# Side-chain swaps in a minibinder against a deaminase domain

The target is a CMP/dCMP-type deaminase domain-containing protein from the Microgenomates group.

Target sequence: MSRTIEREELEGLSPIIEAAREKANQSTCMKDRRGAVVFRDGQILGVAFNGPVSPHECNPGICFAICGLYAMHAERAAIMDAIAKGHDLEQASVLHVKVGEGGQVQVSGELRCEDCTGYMMCFLRKGTTLKEFYIFQENGWTAHTIPEADKITRKNLDL

Starting binder: RRKYNLKLYREFRSSIFYRLLKAWNEHPELVLKYLSIDEIEEILKMAKIKYKKAKSKKEKEYFSDVIEAAEEILEILEELEN

Folding the sequences together gives this model.
């Protein structure tokens, strides 16, 4: 179920949000700079930003045509980072951040990352249960179970 | 199972390709536990594109290693799925 994050929980999330923001600021994507953190019980397990568009360099004329096919989403990279660091993913959560020109957290909008949602659902199918997906929306930080995030994403994409 | 010399590739440490090599080198059981065939196939597809466009010998070796690792993982995952 989707839920709005209360003040007390938000205080605990502050280091997670800051880590995701710092990582998102490392992204070279000219369209959207995004970061993600995989965490459990306040512990950061993996961090990443959305993938570079090398070999083509990120530019408006090429970026939109190529980036949509070959960009690595921050969530997928952060999950791989956690695995590469040797962390078990059971009951881990994923927090997503989009940053603006000044490096501050922006409203990420609705859940529209069909590849990231599908990736997280693959872990559920293998008996591994990710806990929740966290995102900044217009009314504050929200958390969604992975199946609920997938349902919202499919609805937003008319699937 | 081949092991890869990650010291050669530290400049690429922020990429998903490097992370897959590190994961496969150091935590193959987690790779096989959590990563699906679809995920590895997508990484393989991208690594092949990067290999074709690589300009240096080091980059070609790097993406060749990623391709090799991904292909090895796929063989094992396909056997485990059936």
């Amino acid at each position: 179920m989707s839920r709005t994050i209360e003040r007390e929980e938000l205080e605990g999330l502050s280091p997670i949000i800051e880590a995701a923001r710092e990582k998102a600021n490392q992204s070279t994507c000219m369209k959207d700079r995004r970061g993600a953190v995989v965490f459990r019980d306040g512990q950061i397990l993996g961090v990443a930003f959305n993938g570079p568009v090398s070999p083509h360099e990120c530019n408006p004329g090429i970026c939109f045509a190529i980036c949509g096919l070959y960009a690595m989403h921050a969530e997928r990279a952060a999950i791989m980072d956690a695995i590469a660091k040797g962390h078990d993913l059971e009951q881990a959560s994923v927090l997503h951040v989009k940053v603006g020109e000044g490096g501050q957290v922006q409203v990420s909008g609705e859940l529209r990352c069909e590849d990231c949602t599908g990736y997280m659902m693959c872990f559920l199918r293998k008996g591994t249960t990710l806990k929740e997906f966290y995102i900044f929306q217009e009314n504050g930080w929200t958390a969604h179970t992975i199946p609920e995030a997938d349902k919202i994403t499919r609805k937003n994409l008319d699937l | 199972r081949r092991k890869y010399n990650l010291k050669l590739y530290r400049e690429f440490r922020s990429s998903i390709f490097y992370r897959l090599l590190k994961a496969w080198n150091e935590h193959p059981e987690l790779v096989l536990k959590y990563l699906s065939i679809d995920e590895i196939e997508e990484i393989l597809k991208m690594a092949k594109i990067k290999y074709k466009k690589a300009k240096s010998k080091k980059e070609k070796e790097y993406f060749s290693d990623v391709i090799e690792a991904a292909e090895e993982i796929l063989e094992i995952l396909e056997e485990l799925e059936n």

All structures and binding outcomes here are computed predictions, not measurements.

## 1. R19K/A23K

For R19K/A23K, the predicted binding verdict is strongly unfavorable. In the starting binder's first helix, R19 lies against target M80 and forms a salt bridge with D81, while A23 nestles against target I83 and A84. The variant cannot be placed reliably. Lysine preserves the charge at 19 but may be too long for the space at 23.

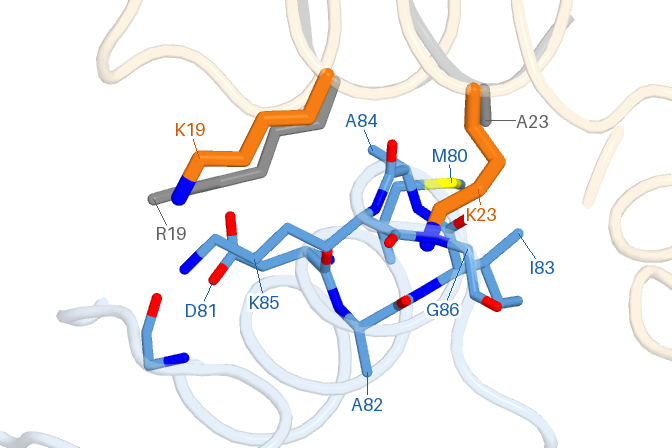
R19K/A23K overlaid on the earlier pose near target M80, D81, I83 and A84, with old side chains gray, new ones orange and target residues blue. The close-ups each come from a single predicted structure, whose polar contacts are dashed; the text counts only contacts that most of the models share.

## 2. E26V/L30F

As a variant of the starting design, E26V/L30F is predicted to be a much weaker binder. Binder E26 only grazes target A84, whereas L30, in helix 2, rests on the target loop at G86 and H87. No dependable pose emerges. A rigid ring may fit that loop poorly, though the valine could also contribute.

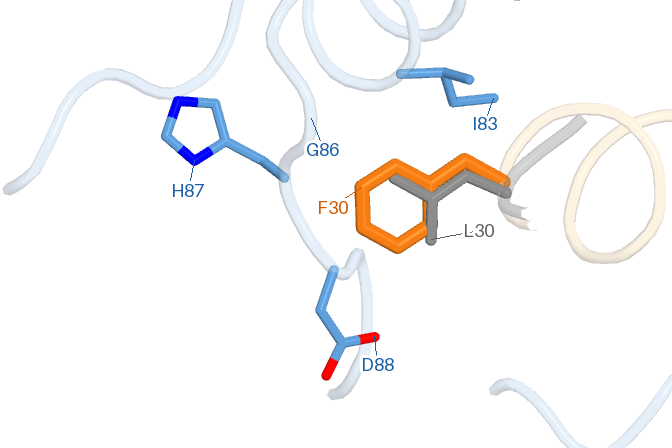
L30F overlaid on the earlier pose beside target G86, H87 and D88.

## 3. A23V/K33E/E42Q

The modelled interface after A23V/K33E/E42Q is plausibly far less stable. Binder K33 and E42 originally form salt bridges with target D88 and R76, respectively. The swaps reverse one charge, neutralize the other and enlarge residue 23. Any of these could explain why the variant finds no convincing placement.

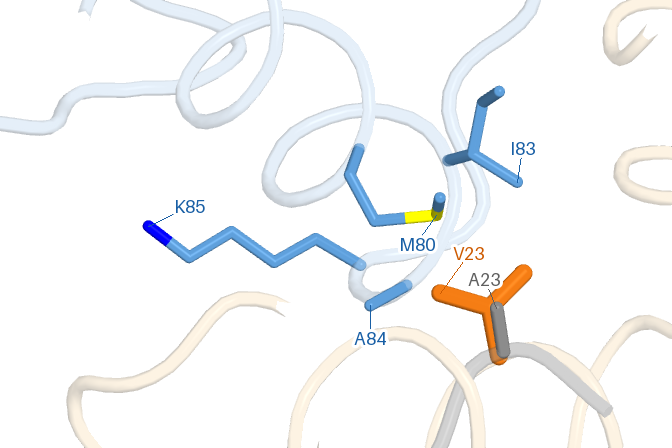
A23V overlaid on the earlier pose beside target I83 and A84.

## 4. I37V/E39D

Given I37V/E39D, the binder is predicted to bind the target worse. Both swaps shorten side chains in helix 3. Residue 37 makes no lasting target contact either way, while D39 keeps the salt bridge to target R76 and adds contact with Y119. These contacts do not explain the loss.

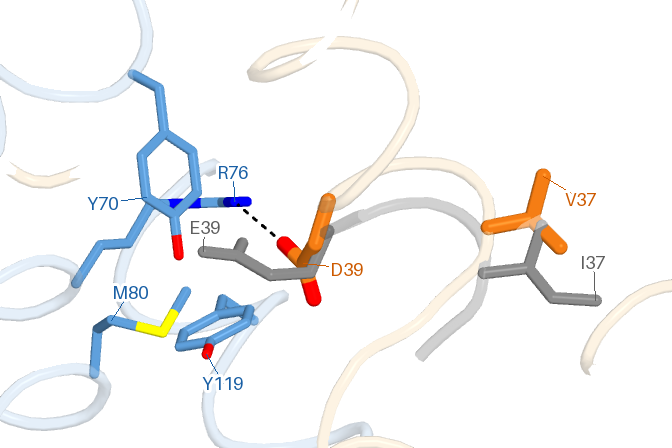
I37V/E39D with target Y70, R76, M80 and Y119.

## 5. S14D/E39D

The predicted binding call for S14D/E39D is a gain. Binder loop residue 14 goes from brushing target F49 to resting against it, and D39 again meets target R76 and Y119. Since E39D appears in both a loss and a gain, its partner swaps seem to matter, although its own effect is unknown. This variant becomes the best design so far.

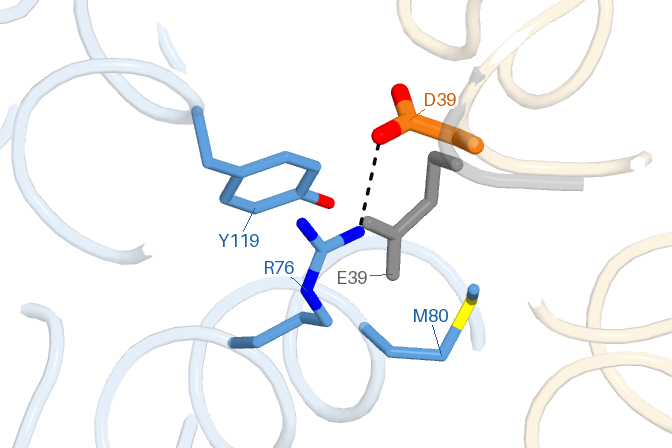
E39D with target R76, M80 and Y119.

## 6. I16T/R19I/Y34M

Looking at I16T/R19I/Y34M, the computed verdict is heavily unfavorable. Binder I16 covers target M72 and M80, R19 pairs with target D81, and Y34 hydrogen-bonds to target D88 and the L89 backbone. The variant has no trustworthy pose, perhaps because it gives up nonpolar surface, a charge pair and hydrogen bonds all at once.

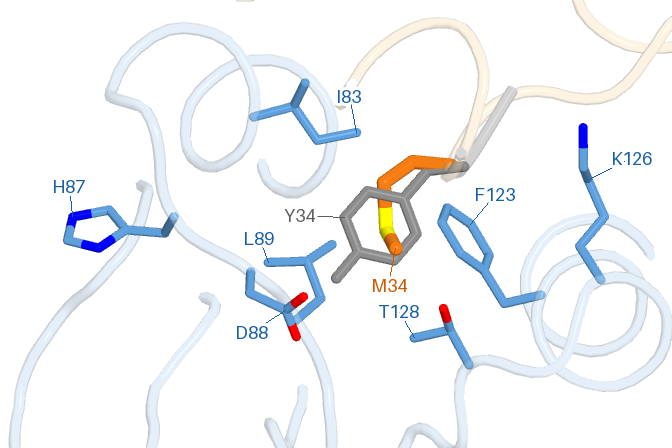
Y34M with target I83, D88, L89, F123 and T128.

## 7. I16M/K33Y

Relative to the best design so far, I16M/K33Y is expected to be a far weaker binder. Methionine replaces a compact, branched side chain against target M72 and M80, and tyrosine cannot reproduce the salt bridge to target D88. The model again settles on no reliable arrangement, and either swap could be responsible.

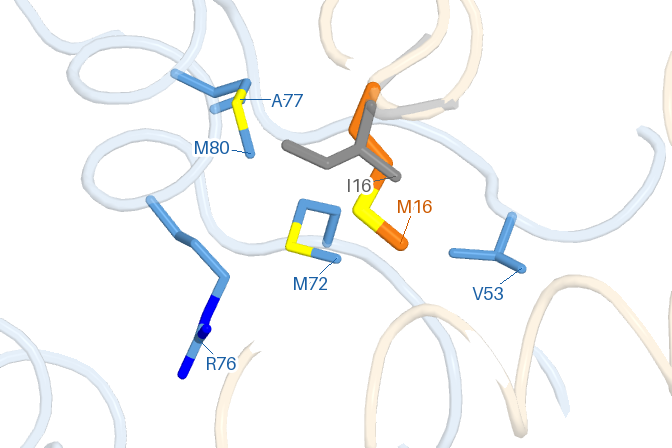
I16M overlaid on the earlier pose near target M72, R76 and M80.

## 8. D14Y/K50F

The predicted interface after D14Y/K50F is plausibly less stable. Binder Y14 still contacts target F49. In helix 3, F50 trades a hydrogen bond to the target V53 backbone for nonpolar contact with V53, I62 and I66. Binder I16 and R19 also gain contacts, with target R76 and V47. More contact evidently need not mean a better fit.

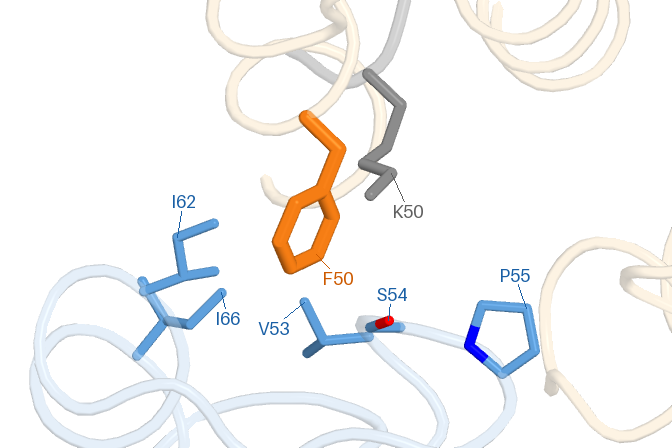
K50F with target V53, I62 and I66.

## 9. A23V/L35W

If the binder receives A23V/L35W, it is expected to bind much worse. Binder L35, in the loop after helix 2, sits against target M80 and I83, and its backbone hydrogen-bonds to K126. With residue 23 also facing target I83, both swaps add bulk over the same helix. Crowding may be why no credible pose results.

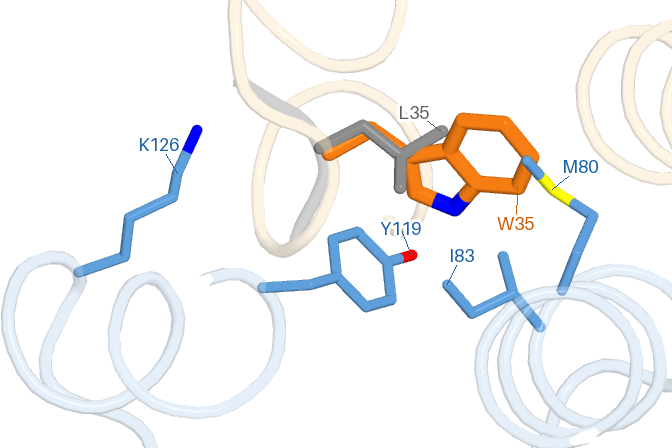
L35W overlaid on the earlier pose near target M80, I83 and K126.

## 10. D14V/S36W

The computed call for D14V/S36W is a large loss. Binder V14 lacks the steady contact that aspartate makes with target F49. Loop residue 36, formerly just skimming target K126, now lays a ring against C122 and K126. That added surface apparently either fails to compensate or is itself disruptive.

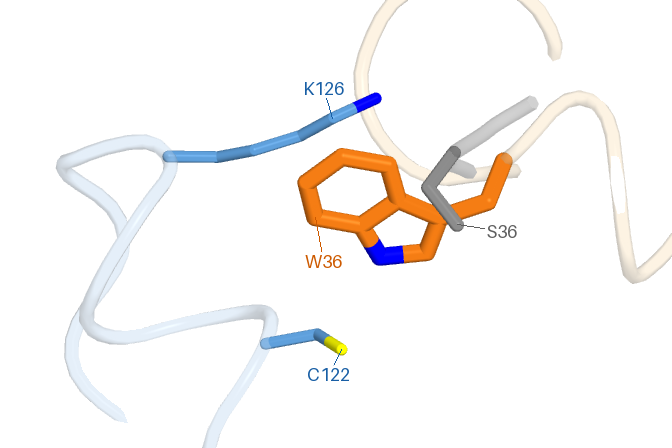
S36W with target C122 and K126.

## 11. R19K/K50N/K53F

For R19K/K50N/K53F, the predicted verdict is favorable. Binder K19 keeps the M80 contact and D81 salt bridge on the target and adds a hydrogen bond to the V47 backbone. Binder N50 touches target V53 without the former hydrogen bond, while F53 gives a previously idle position a nonpolar partner, target I66. Binder I16 also reaches target R76 and A77.

The credit cannot be divided, but tolerance of K19 here points toward A23K as the problem in variant 1. All three swaps join the best design so far.

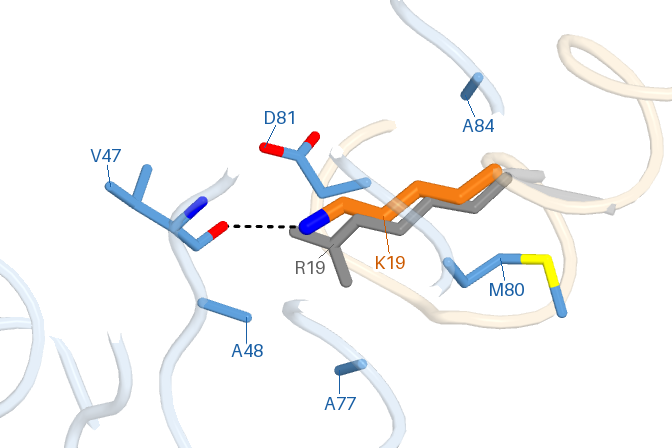
R19K with target V47, M80 and D81.

## 12. Y34I/Y62F

As a variant of the best design so far, Y34I/Y62F is predicted to be a stronger binder. Binder I34 gives up tyrosine's hydrogen bonds and lies against target I83, L89 and F123, a nonpolar patch that plausibly suits it. Residue 62, in helix 4, has no steady target contact before or after, though it could act through the fold. Binder S15 gains contact with target V53, and D39 loses its salt bridge to target R76. Both swaps carry forward.

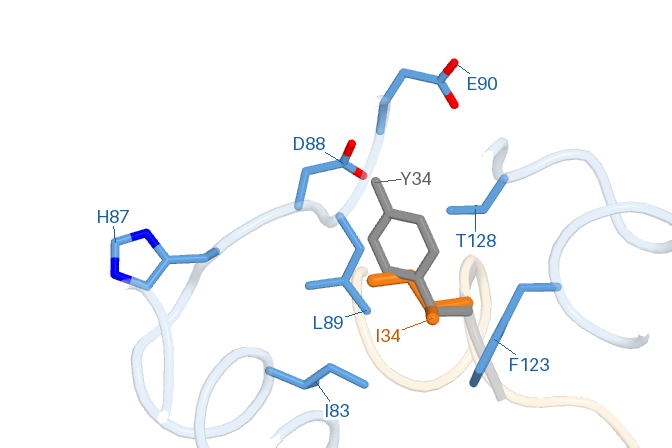
Y34I with target I83, D88, L89 and F123.

## 13. A23W/M46L

The modelled interface after A23W/M46L is plausibly much less stable, and the binder's placement becomes uncertain. Binder M46 has only glancing contact with target L69 and A71. Suspicion therefore falls on tryptophan, which must fit where a methyl group meets target I83 and A84.

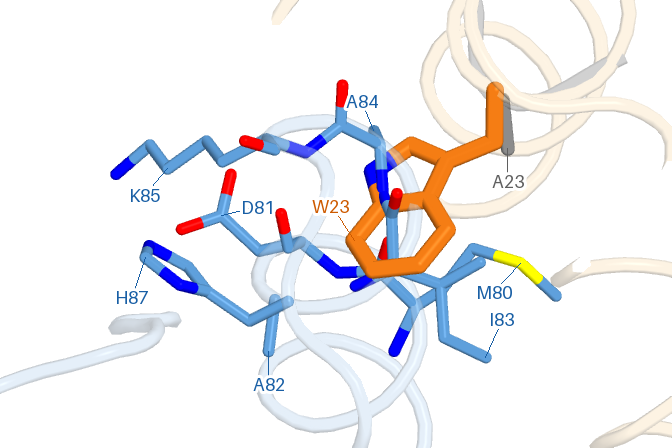
A23W overlaid on the earlier pose near target M80, I83 and A84.

## 14. V31F/L77N

With V31F/L77N, the binder will likely bind far worse in the model. Residue 31 remains at the fringe of target I83, and residue 77 loses its faint contact with target K126. The pose shifts, separating binder F12, I49 and N50 from target P55, L69 and Y70, respectively. The swaps may disturb packing between the binder's own helices.

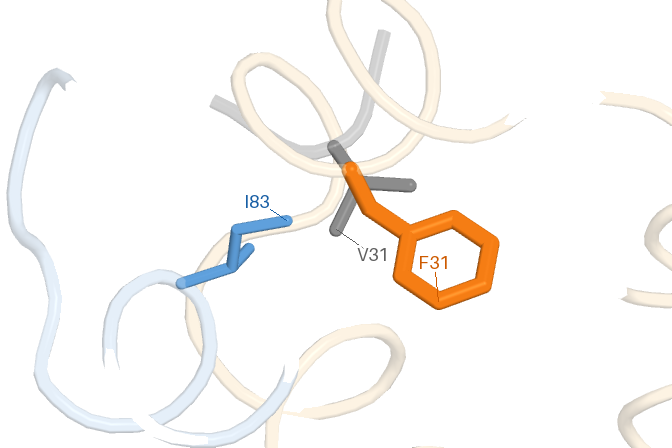
V31F beside target I83.

## 15. E11K/D39P/E59K

The predicted call for E11K/D39P/E59K is a substantial loss, with no well-defined pose. Binder E11 lies at the edge of target S54 and P55, D39 contacts target Y119, and E59 hydrogen-bonds to target H56. Two charge reversals and a proline that may distort helix 3 leave several possible causes.

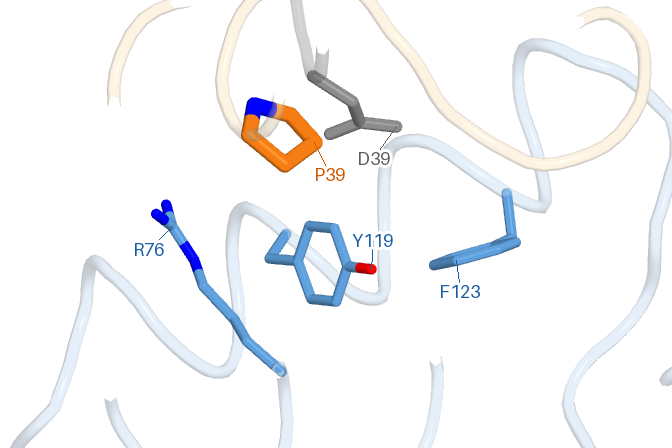
D39P with target R76, Y119 and F123.

## What the predictions favor

The overall best is variant 12, carrying S14D/R19K/Y34I/E39D/K50N/K53F/Y62F. Its interface is modelled with confidence, and it is predicted to bind far better than the start.

Final binder: RRKYNLKLYREFRDSIFYKLLKAWNEHPELVLKILSIDDIEEILKMAKINYKFAKSKKEKEFFSDVIEAAEEILEILEELEN

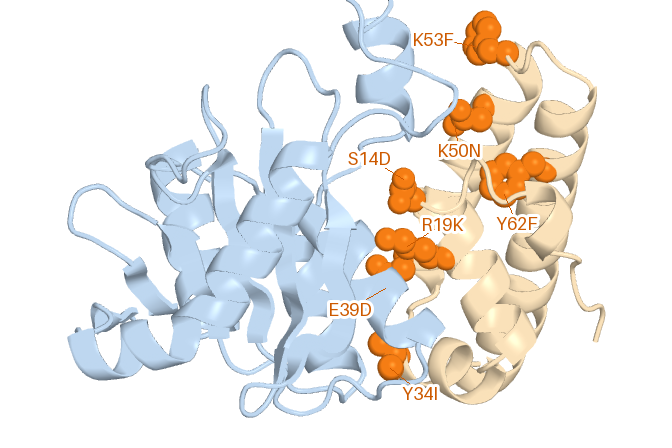
The final complex, with the target pale blue, the binder pale orange and side chains that differ from the start as orange spheres.

The predictions favor aliphatic side chains over the target helix bearing M80, I83 and A84, supplied by binder I16, L20, A23 and L35. Binder I34 extends this surface to target L89 and F123, and L30 covers the target loop at G86. Position 23 appears to need a small residue, since every enlargement fares badly, although always alongside other swaps.

Around this core, the favored design pairs positive binder residues 19 and 33 with target D81 and D88, and binder E59 and E81 with target H56 and K126. Binder D14, D39 and N50 provide short polar side chains beside target F49, Y119 and Y70. The salt bridge from binder 39 to target R76 appears dispensable.

The predictions discourage variants that add bulk at binder 23, 30, 31, 35 or 36, remove the positive charge at 19 or 33, or put proline in helix 3. Because every variant combines swaps, these preferences remain inferences.